Nanobody replacements against bacterial G/U mismatch-specific DNA glycosylase

Target glycosylase: MPAPVSGRQPMQSARNARTSAAKSGNHRGDGLPDILAPGLDVVFCGINPGRRAVASGHHFDGRGNRFWRVLFLAGFTPVSMTPAQDRLLPALGCGLTTVVGRATASASELAAHEFAAAAEGFVAKIRACGPRHLAFLGKAAYAGMTGRQELAWGRQAEPFAGAQAWVLPNPSGLNRAFSLDDLVAAYKALRVASASGPAKRP

Starting nanobody, numbered sequentially: QVQLQESGGGLVEAGGSLRLSCLGSGLISDLVTIGWFRQAPGKEREFVASIIQLRGSLNYADSVKGRFTISRDNAKNTVYLQMSSLKPEDTAVYYCAGVDLLVKWVWGQGTQVTVSS

A model of the two together, with the target as the first chain:
Amino acid sequence: MPAPVSGRQPMQSARNARTSAAKSGNHRGDGLPDILAPGLDVVFCGINPGRRAVASGHHFDGRGNRFWRVLFLAGFTPVSMTPAQDRLLPALGCGLTTVVGRATASASELAAHEFAAAAEGFVAKIRACGPRHLAFLGKAAYAGMTGRQELAWGRQAEPFAGAQAWVLPNPSGLNRAFSLDDLVAAYKALRVASASGPAKRP
Amino acid sequence: QVQLQESGGGLVEAGGSLRLSCLGSGLISDLVTIGWFRQAPGKEREFVASIIQLRGSLNYADSVKGRFTISRDNAKNTVYLQMSSLKPEDTAVYYCAGVDLLVKWVWGQGTQVTVSS
Repeated sequence: MPAPVSGRQPMQSARNARTSAAKSGNHRGDGLPDILAPGLDVVFCGINPGRRAVASGHHFDGRGNRFWRVLFLAGFTPVSMTPAQDRLLPALGCGLTTVVGRATASASELAAHEFAAAAEGFVAKIRACGPRHLAFLGKAAYAGMTGRQELAWGRQAEPFAGAQAWVLPNPSGLNRAFSLDDLVAAYKALRVASASGPAKRP
Repeated sequence: QVQLQESGGGLVEAGGSLRLSCLGSGLISDLVTIGWFRQAPGKEREFVASIIQLRGSLNYADSVKGRFTISRDNAKNTVYLQMSSLKPEDTAVYYCAGVDLLVKWVWGQGTQVTVSS
């Protein structure tokens, strides 16, 4: 979602429509580009990109990360996709983003002020896409965007930026508090809720 | 390289109806999602409606549910936004936009809709 592409490029017609509206793009160089599209059913939101994901250019490209397998087992995708296939998610009604754009080896390297600094831009980005459901992958991402510390897993009472908010367990293999079955059950609750919308042929 | 062009905007009284069209210069079916956004003066652009083409899903902003209908006609390479029960708050420039397989956004130039009270 670029912002108008890197400045010098000749993209006249698409650029003039977007440039007048908003600064929805956030990538400039070395981040991990978001996978967002108009009005998706679900956007999954991690804390920030890992260094391996940035190096490959693909979301959740960490050894041992269970995200792609969980999406398949929960019913979001018809097969267990690889990170290289992440750009296919919008065709399935799903998107991917992060709350903080800075890549780190571990999310614990992020300071509290980085979450606060990212909040306004993140809200604007979600409003610009208009997803029905927004799933924060881990309590830290949600806490960082809302300031709340005591959170229940699952569907949240308050919307976030116009979307129904969810807090789901972080799918990292380092998250030993949740088994694969636990993750699948949590993500499946979202899958069921997201399928109840008015999904009709146009 | 799909390009999008909106048409059908204009002035309409509150309670009235209007149909916007979004014509593609390349196949609109090559976009994985396509939809409508709007921007009122001094406000941020906001999502209105979308089609997730492979799934056939239609999604709408809460503010327009029950009043607006998105549809497509592949033979005419066109996406429509049928707006009814229009309110002054619907006054905005309406944009057609979509995303291709590389997650690259394509935007139209916009068409003005003005709803008079």

All structures and binding effects described here are computed, and none has been measured.

The first candidate changes Ile52 to Gln and Leu54 to Ile in the binder's CDR2. Ile52 rests against target Leu40 and Gly93, and Leu54 against target Ala91. Predicted affinity sinks below that of the parent sequence, which is kept. Gln52 hydrogen bonds to target Asp41 and the Gly39 backbone, but Ile54 only grazes Ala91, and binder Ser50 and Asn59 lose their bonds to Gly39. The new polar contacts may not repay these losses.

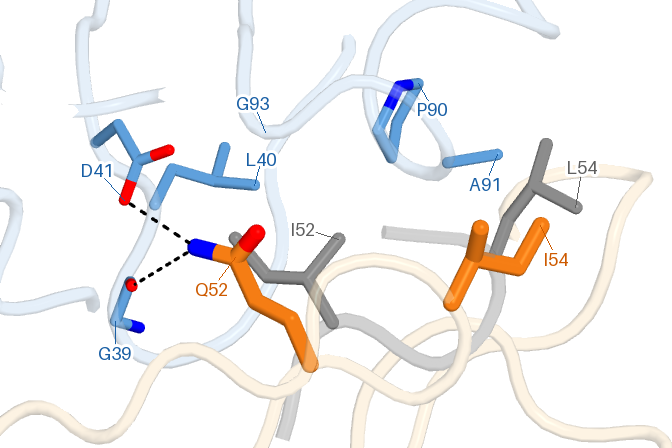
Ile52 to Gln and Leu54 to Ile near target Gly39, Asp41 and Ala91, with old side chains gray, new ones orange and target residues blue. Each close-up shows one of several predicted models, with close polar atoms joined by dashes; the text goes by what most predictions agree on, which may be fewer bonds.

Val32 to Trp replaces a CDR1 residue that touches target Ala91. The model says this greatly weakens the interface. It finds no reliable placement for the binder, perhaps because the indole is too bulky here.

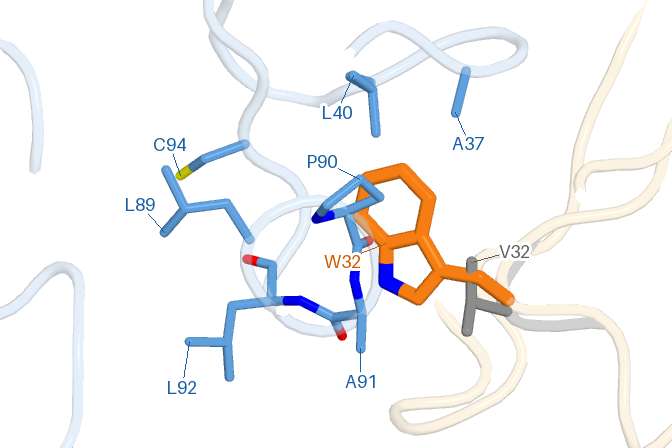
Val32 to Trp, overlaid on the parent pose near target Pro90 and Ala91.

Ser50 to Tyr alters a CDR2 residue that hydrogen bonds to the backbone of target Pro38 and Gly39. Of the two, the parent sequence is by far the better predicted binder. The candidate has no convincing pose, suggesting that a ring cannot fit so close to this target loop.

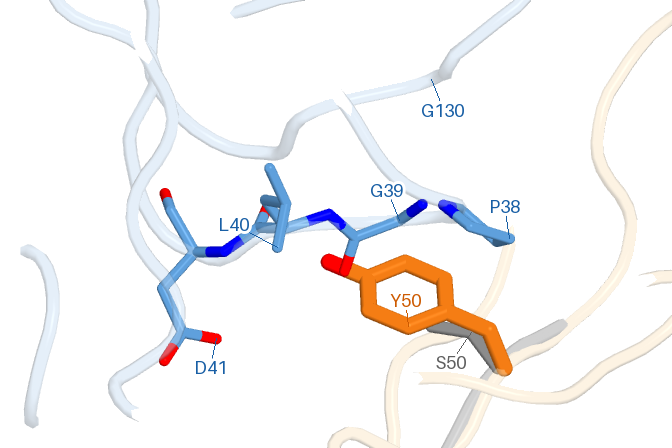
Ser50 to Tyr, overlaid on the parent pose near target Pro38 and Gly39.

Asn59 to Asp changes a CDR2 residue that hydrogen bonds to target Asp41 and the Gly39 backbone and leans on Arg132. Computed affinity falls far below the parent's. Asp59 keeps the Arg132 contact but loses both bonds, probably because a carboxylate lacks the amide's donor group and repels Asp41.

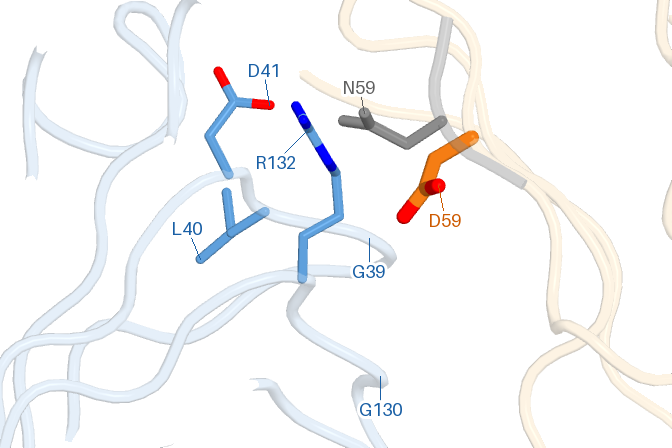
Asn59 to Asp beside target Gly39, Asp41 and Arg132.

Thr33 to Asn replaces a CDR1 residue lying against target Ala37. The model says this strengthens the interface, and the candidate becomes the parent sequence. Asn33 still touches Ala37, and also contacts target Pro38 and hydrogen bonds to its backbone. The amide's longer reach likely accounts for the gain.

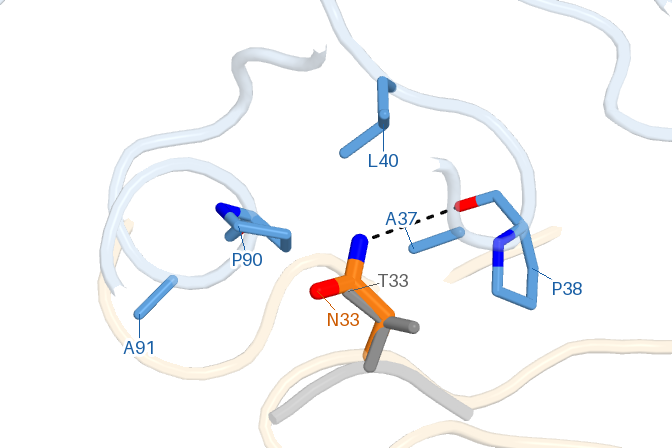
Thr33 to Asn beside target Ala37 and Pro38.

The next candidate combines Ile34 to Val in CDR1 with Ser57 to Arg in CDR2. Ile34 has no lasting target contact, and Ser57 only brushes target Asp41. The candidate is a better predicted binder than its parent, and both replacements carry forward. The pose shifts, Val34 grazes target Pro38, and Arg57 forms a salt bridge with Asp41, although it also nears the positive target Arg132. The bridge is a plausible cause, but neither replacement is tested alone.

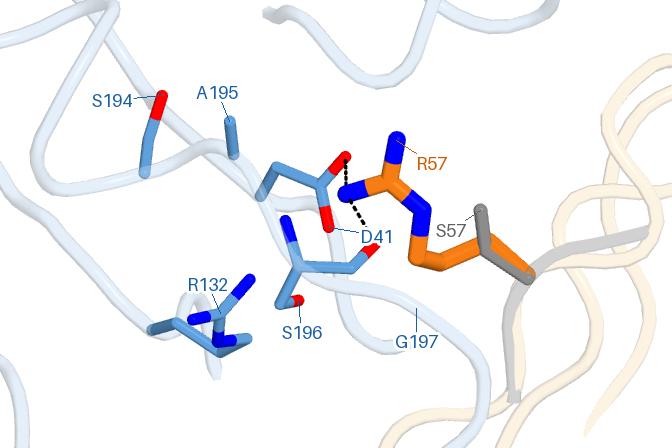
Ser57 to Arg near target Asp41 and Arg132, with the old binder overlaid on the new pose.

Asn33 to Leu changes the binder residue that touches target Ala37 and bonds to the Pro38 backbone. Expected affinity drops far below the parent's. No dependable pose emerges. Leucine is similar in size, but its side chain cannot hydrogen bond, so this site seems to need a polar group, which both Thr and Asn offer.

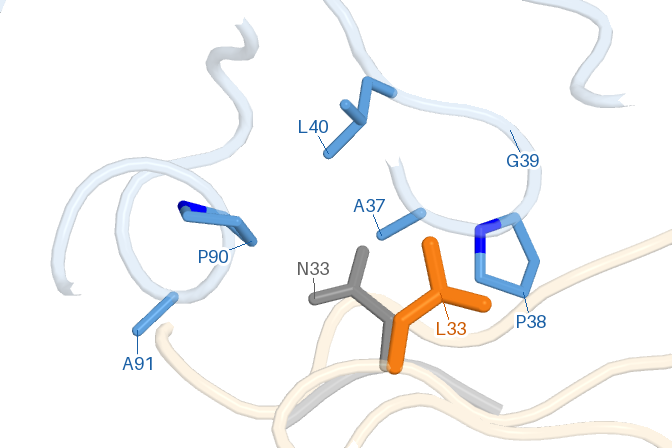
Asn33 to Leu, overlaid on the parent pose near target Ala37 and Pro38.

Arg55 to Leu and Asn59 to Tyr come together in CDR2. Arg55 touches target Leu92 near the like-charged Arg191, while Asn59 bonds to target Gly39 and Asp41. The model says the pair weakens the interface severely. In a shifted pose, Leu55 retains Leu92, and Tyr59 bonds to Asp41 but not Gly39. Binder Ser50 also loses its Gly39 bond. Disrupted backbone bonding may be responsible, though the two replacements cannot be separated.

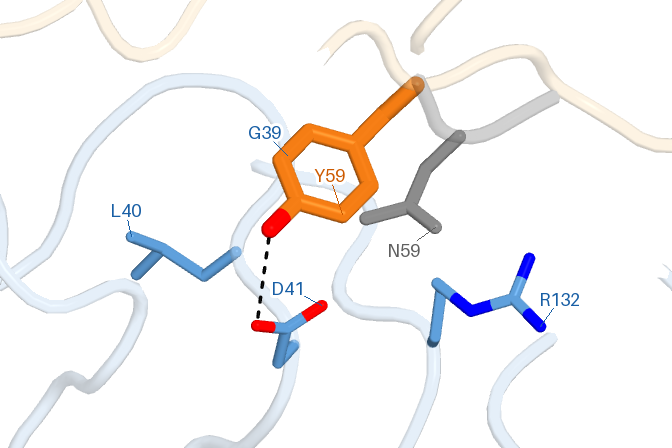
Asn59 to Tyr beside target Gly39, Leu40, Asp41 and Arg132.

Val32 to Pro revisits the binder's contact with target Ala91. Of the two sequences, the candidate is predicted to bind better, and it becomes the parent. Pro32 keeps that contact, binder Asn33 gains a hydrogen bond to the target Pro90 backbone, and binder Ser50 settles against target Gly39. The compact, rigid ring may hold CDR1 in a favorable shape.

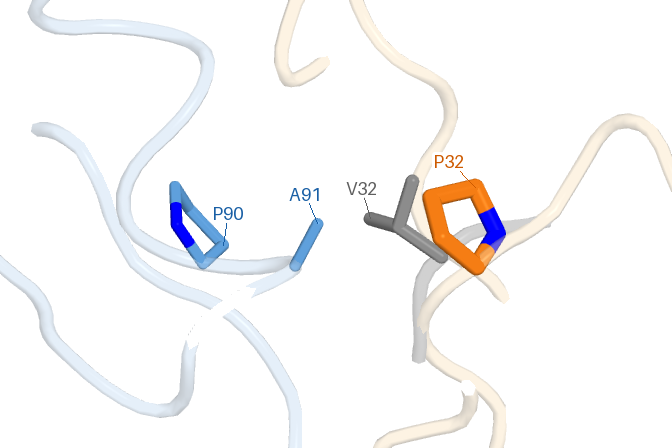
Val32 to Pro beside target Pro90 and Ala91.

Leu54 to Asn is paired with Arg57 to Lys in CDR2. Leu54 touches target Ala91, while Arg57 bridges to target Asp41 and bonds to the Ser194 backbone. Predicted affinity sinks far below the parent's. The binder cannot be placed reliably. Lysine preserves the charge, so the cause may be loss of arginine's reach and bonding geometry, of leucine's nonpolar contact, or of both.

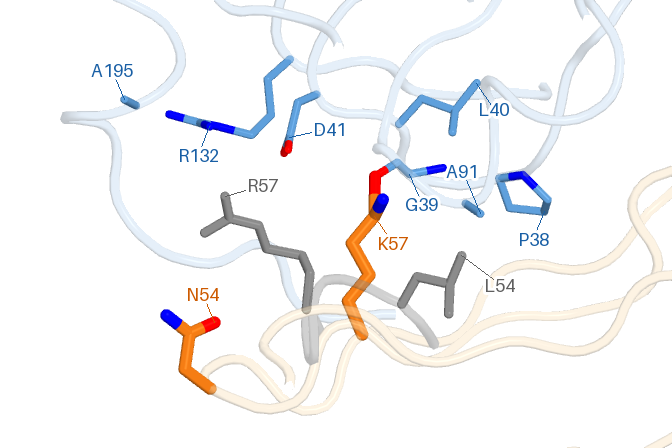
Leu54 to Asn and Arg57 to Lys, with target Asp41, Ala91 and Arg132.

Ser50 to Asp replaces the binder residue nestled against target Pro38 and Gly39 and bonded to their backbone. The modelled interface is much weaker. The binder adopts a different pose, with Asp50 forming a salt bridge to target Arg18. The original site probably cannot accommodate a buried charge.

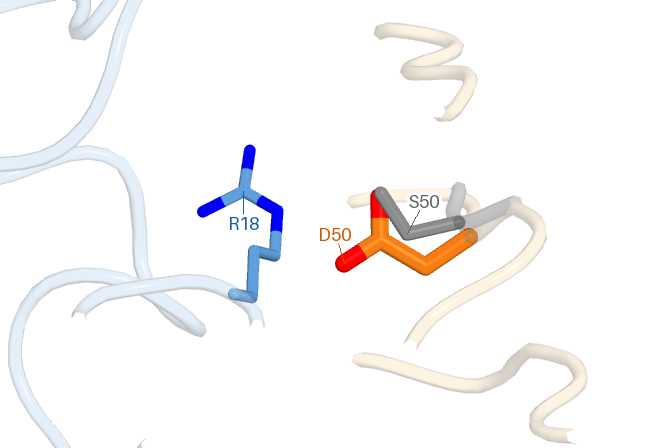
Ser50 to Asp near target Arg18, with the old binder overlaid on the new pose.

Pro32 to Gly and Arg57 to Pro change the binder residues that meet target Ala91 and Asp41, respectively. The parent sequence is much the better predicted binder. The candidate yields no trustworthy pose. Glycine may loosen CDR1, and proline cannot form the salt bridge, but their separate contributions are unknown.

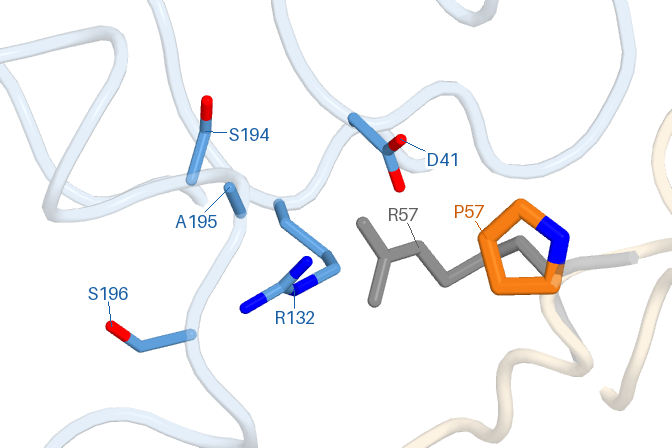
Arg57 to Pro, overlaid on the parent pose near target Asp41, Arg132 and Ser194.

Val34 to Trp enlarges a CDR1 residue that just skims target Pro38. Predicted affinity stays about level, and the parent sequence is kept. Trp34 likewise hardly reaches Pro38, which may explain the tolerance, although the pose shifts and binder Ser50 loses its bond to that residue.

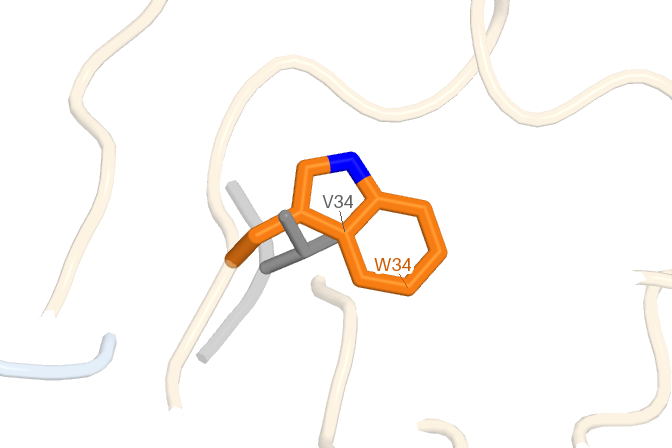
Val34 to Trp, with no target residue close enough to draw.

Ser50 to Glu again changes the binder's link to the backbone of target Pro38 and Gly39. The model says it weakens the interface sharply. No credible pose is found. Together with Tyr and Asp, this suggests that the site suits only a small, uncharged side chain.

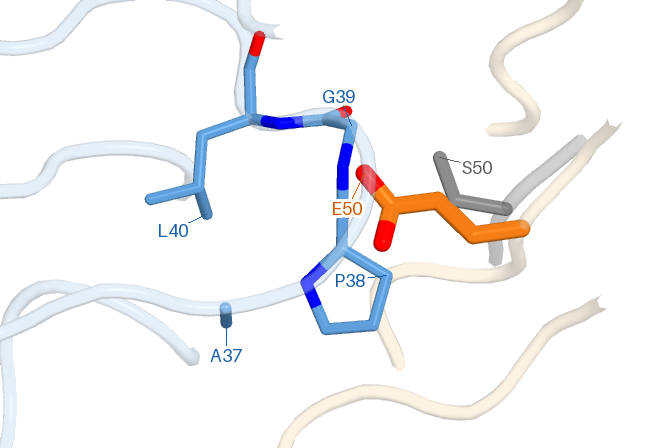
Ser50 to Glu, overlaid on the parent pose near target Pro38 and Gly39.

Trp105 to Tyr replaces a CDR3 residue that covers target Leu36, Ala37 and Pro38 and hydrogen bonds to the Leu36 backbone. Of the two, the parent sequence is predicted to bind far better. In a shifted pose, Tyr105 keeps Ala37 and Pro38 but loses Leu36 entirely. The indole's breadth and its NH donor probably both matter.

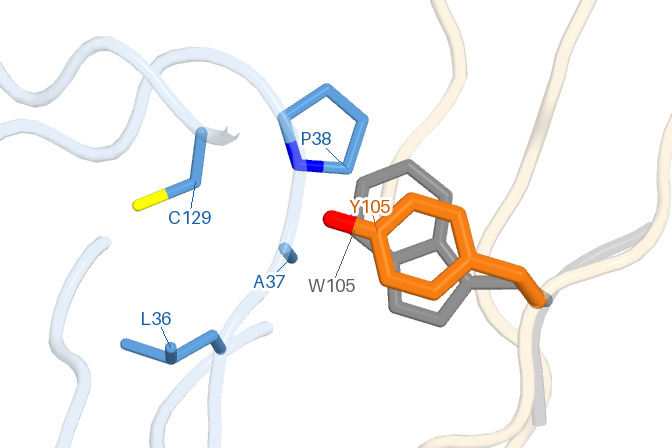
Trp105 to Tyr beside target Leu36, Ala37 and Pro38.

The best design carries Val32 to Pro, Thr33 to Asn, Ile34 to Val and Ser57 to Arg. It is predicted to bind far better than the starting nanobody, and its interface is modelled with confidence.

Final sequence: QVQLQESGGGLVEAGGSLRLSCLGSGLISDLPNVGWFRQAPGKEREFVASIIQLRGRLNYADSVKGRFTISRDNAKNTVYLQMSSLKPEDTAVYYCAGVDLLVKWVWGQGTQVTVSS

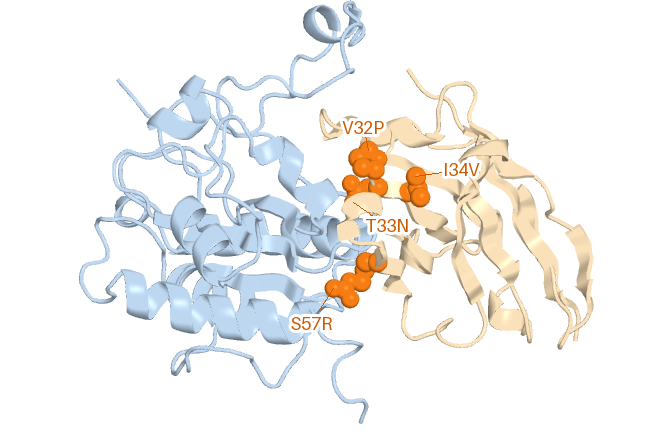
The final complex, with the target pale blue, the binder pale orange and side chains that differ from the start as orange spheres.

The predictions favor a binder that grips the target loop from Ile35 to Asp41 and the nearby helical residues Pro90 to Leu92. Much of that grip is on target backbone, through a small Ser at binder position 50, Asn at 59, Trp at 105 and Asn at 33, whose bonding partner in the final design is Pro90. Binder Phe37, Phe47 and Val99 supply nonpolar surface around target Pro38. A compact Pro at binder position 32 suits target Ala91, and Arg at 57 appears to suit target Asp41. Binder Ile52, Leu54 and Arg55 are best retained, though that evidence comes from paired replacements, while position 34 accepts different nonpolar sizes. The predictions disfavor bulk at 32 or 50, negative charge at 50 or 59, a nonpolar side chain at 33 and a smaller ring at 105.